# Side-chain changes in a minibinder against glutathione peroxidase

The binder covered a surface of glutathione peroxidase made largely of loops, where aromatic side chains and a methionine lay among charged and polar groups.

Target sequence: MNTRFISIPFLLLAMSGTAMAAECPALLQGELPKLRSKENIDLCQRYAGKPMVVVNTASFCGFAPQFKGLEELSQRYKAQGLEVLGVPSNDFKQEAKDGEETAKVCYVNYGVTFTMTEPQAVRGDDATHLFKVLAEQSSAPRWNFYKYVVDRQGNVVANFSSMTKPDDPDLIAAIEKAIASKP

Starting binder, 67 residues: MSTKFRIEIELVDLFYAANTDDKEELLEEFRNKLRKKFQSDLVEDFLNEDFDIMYELYKEERERKGR

The binder met this surface with helices 1 and 3. All structures and outcomes here were computed, and none was measured in an experiment. Each candidate was made from the reference, the best design up to that point, and compared with it.

## Y16L + I53W

Binder Y16, in helix 1, rested against target K165, and binder I53, in helix 3, against target W143. Replacing them with leucine and tryptophan lowered predicted affinity. The candidate could not be placed reliably on the target. Lost packing at position 16 or crowding at 53 may have been responsible, but the pair did not separate these effects.

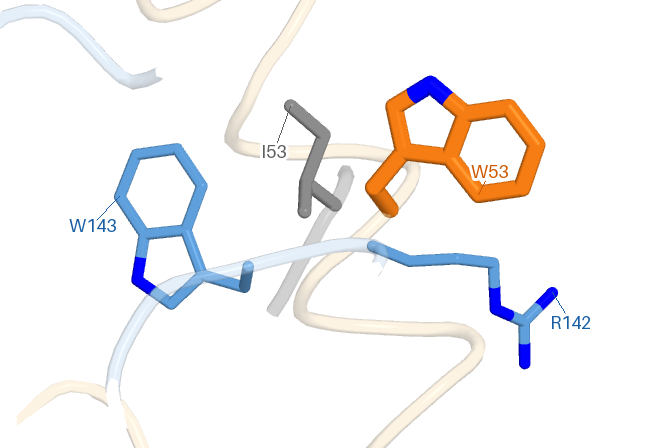
I53W near target R142 and W143, with the old side chain gray, the new one orange and target residues blue. In every panel, a dashed line is a polar contact in that particular model; the discussion ignores those that don't recur across predictions.

## L57E

Binder L57, in helix 3, lay against the rings of target W143 and Y146. With glutamate in its place, predicted affinity fell, and no dependable binding arrangement emerged. Burying a carboxylate against aromatic rings probably cost it favorable contacts with water and offered little in return.

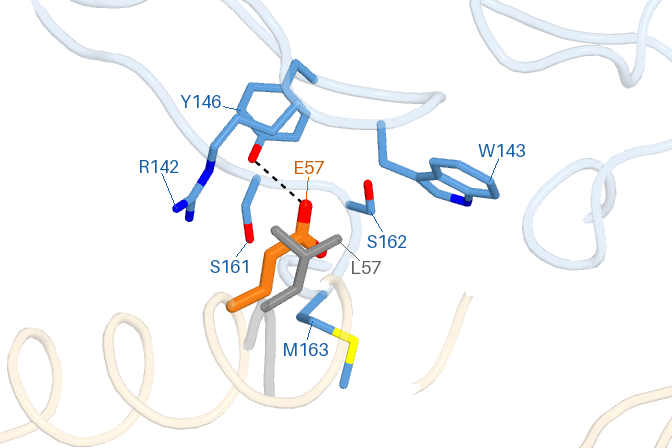
L57E with target W143, Y146 and M163 among its neighbors.

## E56R

This change reversed the charge of binder E56, which formed a salt bridge from helix 3 to target R142. Predicted affinity dropped. The binder's placement became uncertain, plausibly because the new arginine and the target's arginine repelled each other.

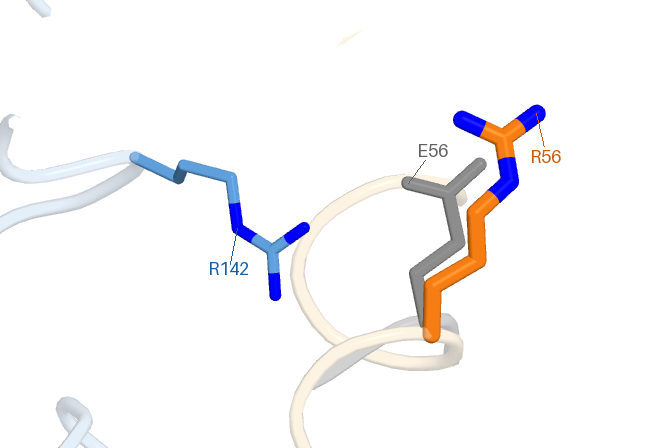
E56R beside target R142.

## F15V

Valine replaced binder F15, whose ring reached from helix 1 to target M163. The result was a fall in predicted affinity, with no well-defined complex. Methionine packs well against aromatic rings, and valine was probably too short to substitute, besides being less suited to a helix. The starting design remained the reference.

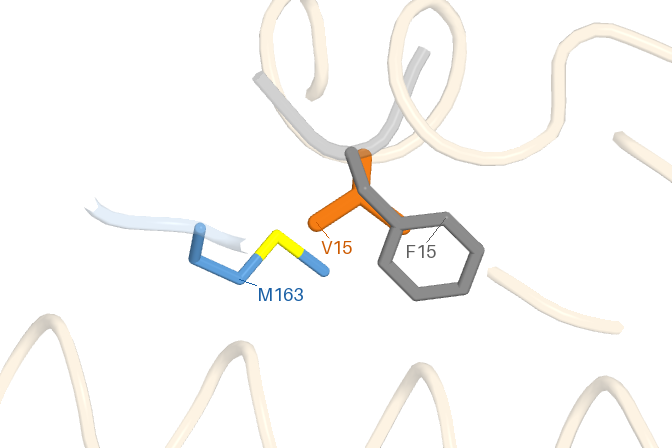
F15V beside target M163.

## F5N

Binder F5, in helix 1, had no consistent contact with the target. When it became asparagine, predicted affinity rose sharply, and the candidate became the reference.

N5 lay against target F60 and hydrogen-bonded to the backbone of F60 and C61. Nearby, binder E8 gained packing against target C61 and G62 and a hydrogen bond to the G62 backbone. Exchanging a bulky ring for a small polar group probably let this end of the helix settle against the loop.

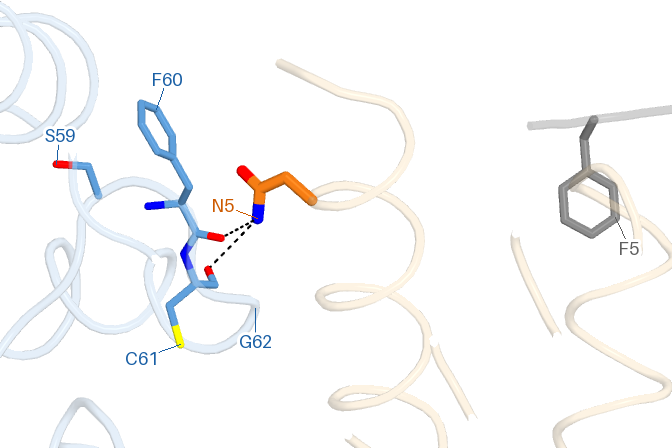
F5N near target S59, F60, C61 and G62, with the old binder laid onto the new pose.

## E8R

Binder E8, in helix 1, touched target C61 and G62 and hydrogen-bonded to target Q94 and the G62 backbone. Arginine here raised predicted affinity, and the change was carried forward with F5N.

R8 hydrogen-bonded to the backbone of target F60 and leaned on Q94. Binder Y16 gained a hydrogen bond to the target M163 backbone, and binder D50 traded packing against target W143 for a hydrogen bond to Q94. Binder N5 lost its bonds to the loop backbone, which suggested that they were dispensable. The gain may have come from removing a negative charge near backbone carbonyls, or from the wider rearrangement.

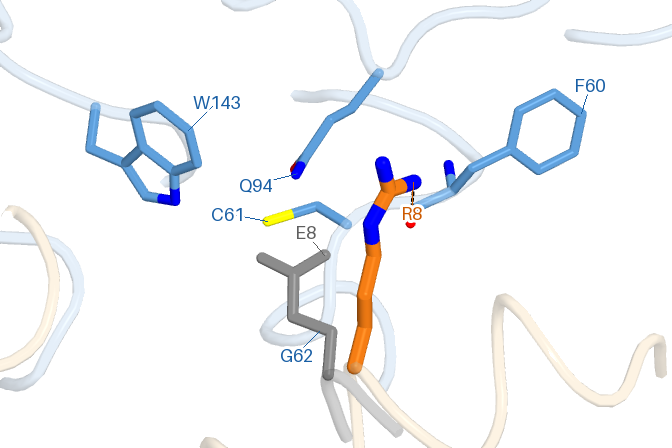
E8R with target F60, C61, G62, Q94 and W143.

## N48E

Binder N48, in helix 3, made no lasting contact with the target. Glutamate left predicted affinity about the same and was not kept. It found no partner either, so the added charge presumably faced solvent.

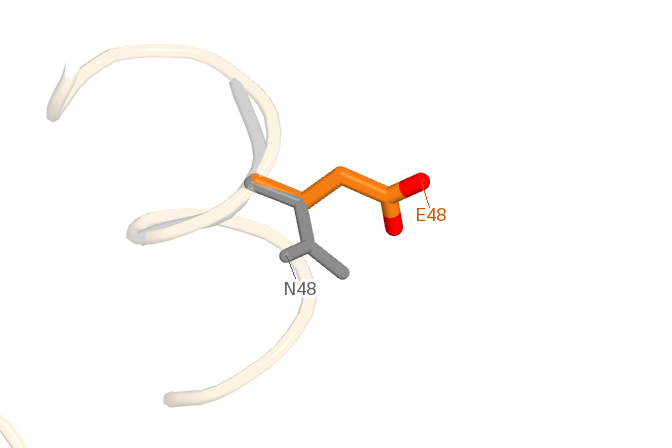
N48E, with no target residue close enough to be drawn.

## R8S

Serine replaced binder R8, which had bonded to the target F60 backbone and lain against Q94. Predicted affinity held steady, and the reference retained arginine. S8 hydrogen-bonded to the backbone of target G62, while binder D50 regained its packing against target W143. Since a small neutral residue served as well as arginine, the earlier gain probably owed more to removing glutamate than to adding a positive charge.

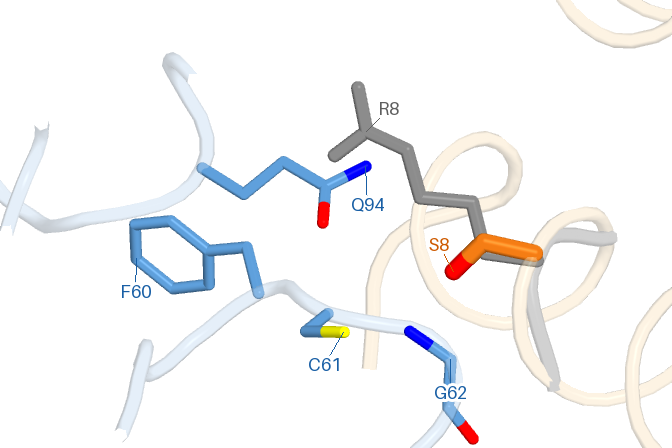
R8S with target F60, C61, G62 and Q94.

## N5D

Binder N5, which still rested on target F60, was changed to the similarly shaped but charged aspartate. There was no appreciable shift in predicted affinity, so N5 stayed. D5 only grazed F60, and binder Y16 gained contact with target F63 while losing its bond to the M163 backbone. This fitted the idea that position 5 benefited mainly from shedding the phenylalanine ring.

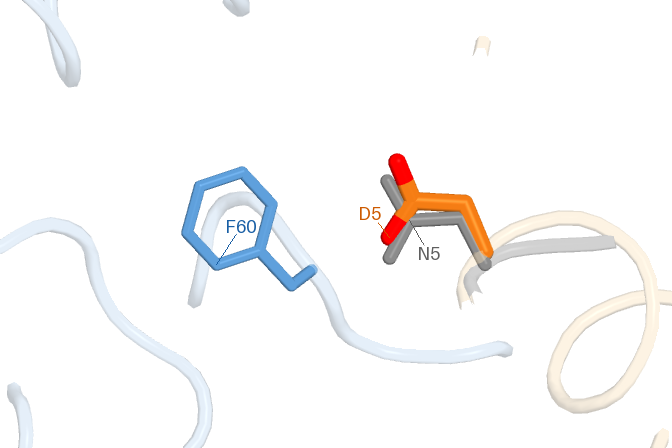
N5D beside target F60.

## E56V

Binder E56, the salt-bridge partner of target R142, was replaced by valine. Predicted affinity was essentially unchanged, and glutamate was retained. Valine hardly reached R142, so the bridge appeared expendable, perhaps because binder E60 also paired with that arginine. Although E56R had been tested on an earlier reference, the comparison pointed to repulsion as its likely problem.

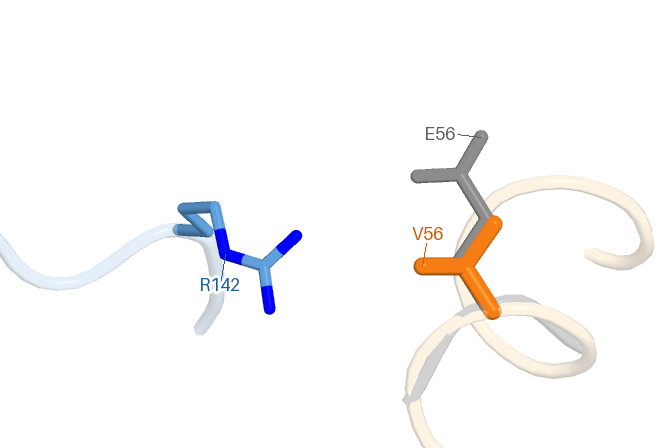
E56V beside target R142.

## K65S

Near the end of helix 3, binder K65 formed a salt bridge with target D168. Shortening it to serine made little difference to predicted affinity, and the change was set aside. S65 had no regular partner, but binder R64 gained a hydrogen bond to target T164. That bond may have compensated, or the peripheral bridge may have contributed little.

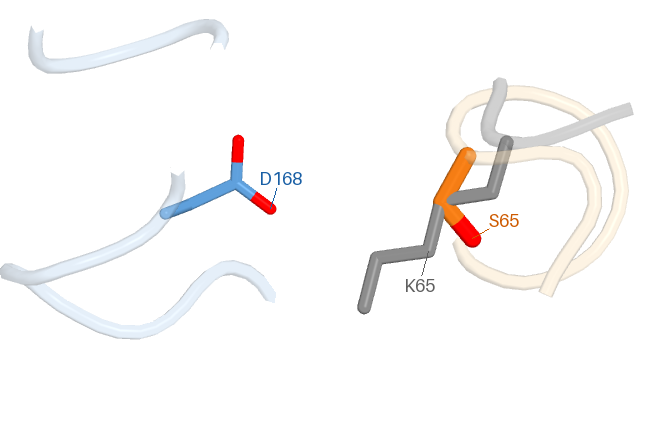
K65S beside target D168.

## E10Y

Tyrosine replaced binder E10, a helix 1 residue with no persistent target contact. Predicted affinity stayed level, and the reference stood. The ring did not engage the target either, probably because this position pointed away from the interface.

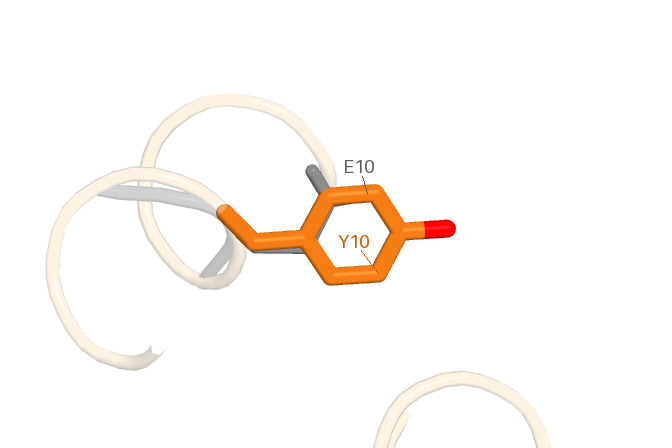
E10Y, with no target residue near enough to be shown.

## V43I + D50L

Both changes lay in helix 3, where binder V43 had no stable target contact and binder D50 hydrogen-bonded to target Q94. Predicted affinity fell steeply, and the pair was discarded. No reliable complex was obtained. Leucine's side chain cannot form the bond to Q94, which made D50L the more obvious suspect, but V43I could have disturbed the binder's own packing, and neither was tested alone.

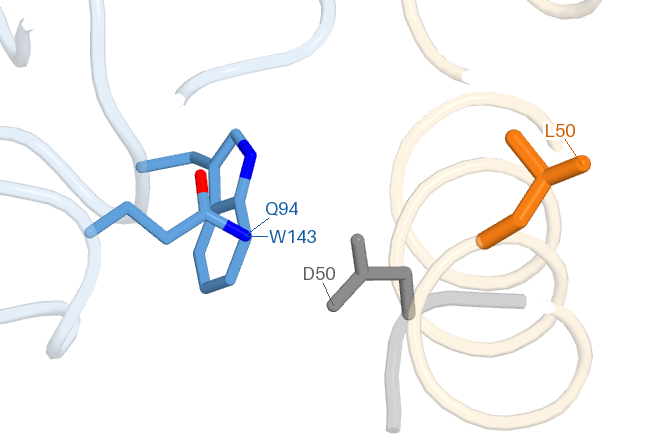
D50L near target Q94 and W143, with the variant laid onto the earlier design's pose.

## Y16F

Binder Y16 lay against target M163 and K165 and hydrogen-bonded to target Q66 and the M163 backbone. Removing its hydroxyl left predicted affinity much as it was, and tyrosine stayed in the reference. F16 lost the hydrogen bonds but kept the packing and also touched target F63. The ring therefore seemed sufficient here.

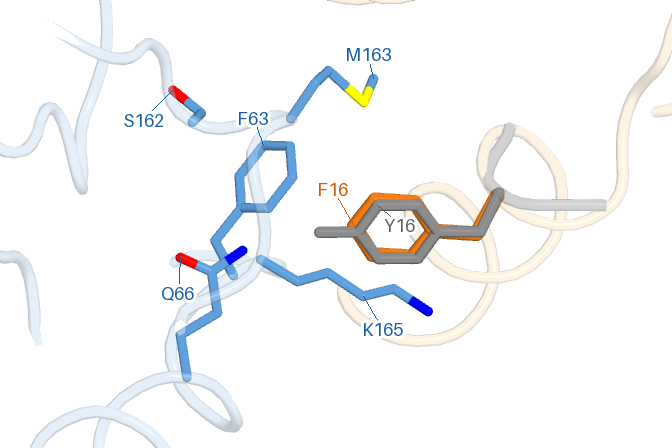
Y16F with target F63, Q66, S162, M163 and K165.

## L57M

Methionine replaced binder L57 against target W143 and Y146. The candidate roughly matched the reference in predicted affinity and was not adopted. M57 kept those contacts and also reached target F63, S161, S162 and M163. Binder Y16 gained contact with F63 but lost its bond to the M163 backbone. Taken with L57E, this suggested that nonpolar character mattered more at position 57 than extra reach.

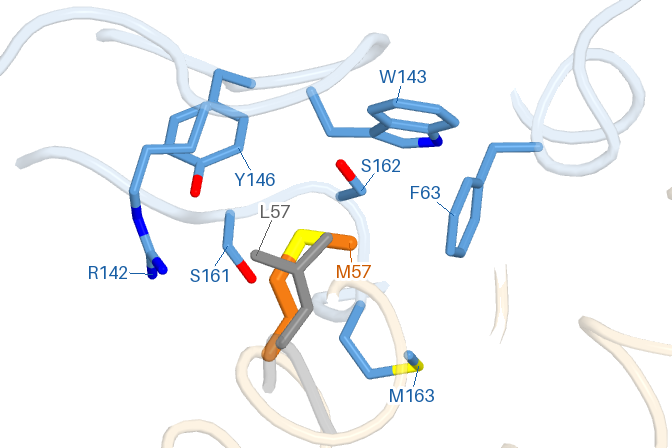
L57M amid target residues including F63, W143, Y146 and M163.

## F46V + M54T

In helix 3, binder F46 had no sustained target contact, whereas binder M54 touched target F63. With smaller residues at both positions, predicted affinity rose, and the candidate became the reference.

T54 still touched F63, and V46 remained out of contact, so the contacts did not explain the gain. Reduced bulk may have let the helices sit more comfortably, but neither change could be credited alone.

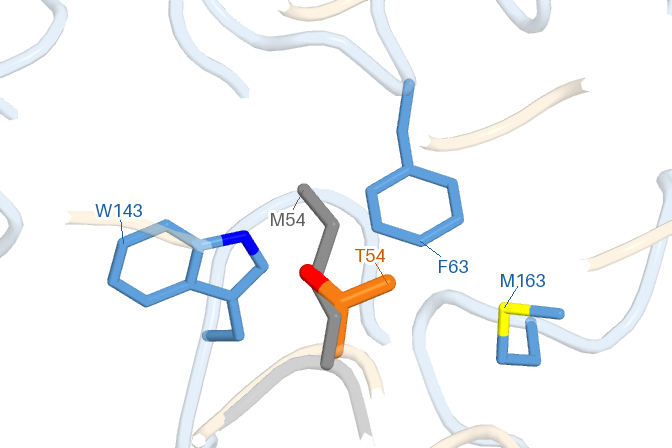
M54T with target F63, W143 and M163.

## I9L

Binder I9, in helix 1, sat against target G62 and P65. Its isomer leucine produced no clear change in predicted affinity, and isoleucine was kept. L9 made the same contacts, and binder D50 picked up packing against target W143. This patch apparently accepted either branching pattern.

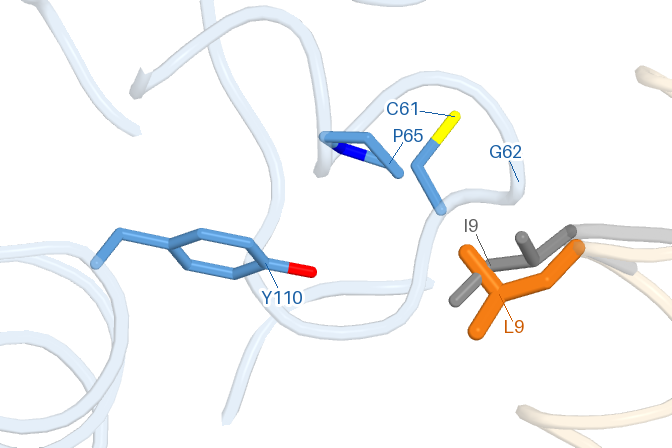
I9L with target C61, G62, P65 and Y110.

## The resulting design and what the target favors

The best design carried F5N + E8R + F46V + M54T, and its predicted affinity was far above that of the start. Its interface was modelled with confidence.

Final sequence: MSTKNRIRIELVDLFYAANTDDKEELLEEFRNKLRKKFQSDLVEDVLNEDFDITYELYKEERERKGR

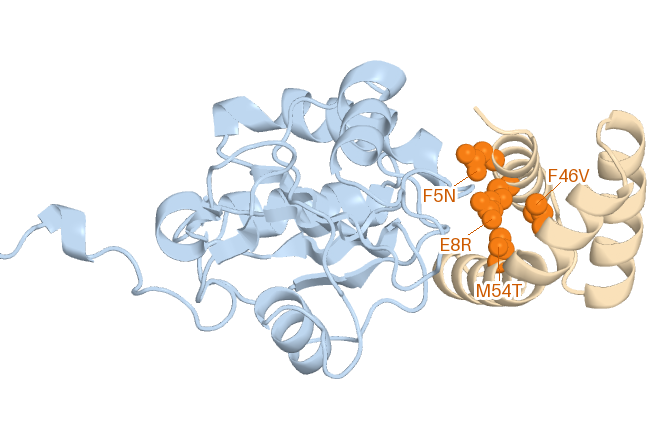
The final complex, with the target pale blue, the binder pale orange and side chains that differ from the start as orange spheres.

The predictions favored a nonpolar center: leucine or methionine at binder position 57 against target W143 and Y146, phenylalanine at 15 against target M163, and tyrosine or phenylalanine at 16 against target M163 and K165. Binder I9, V12, I53, T54 and Y58 completed the packing, with leucine equally acceptable at 9. T54 was favored in combination with V46.

Beside the target loop from F60 to G62, the predictions preferred a small polar residue at binder position 5, and arginine or serine over glutamate at 8. They also supported keeping binder D50 opposite target Q94, although that evidence came from a paired change. At the charged edge, binder E56 and E60 faced target R142, and binder R64 and K65 faced the acidic patch around target D168, but the bridge from either 56 or 65 could be spared.

The features to avoid in the binder, by these predictions, were a negative charge at 57, a positive charge at 56, a bulky ring at 5, a short side chain such as valine at 15, and the combinations Y16L + I53W and V43I + D50L.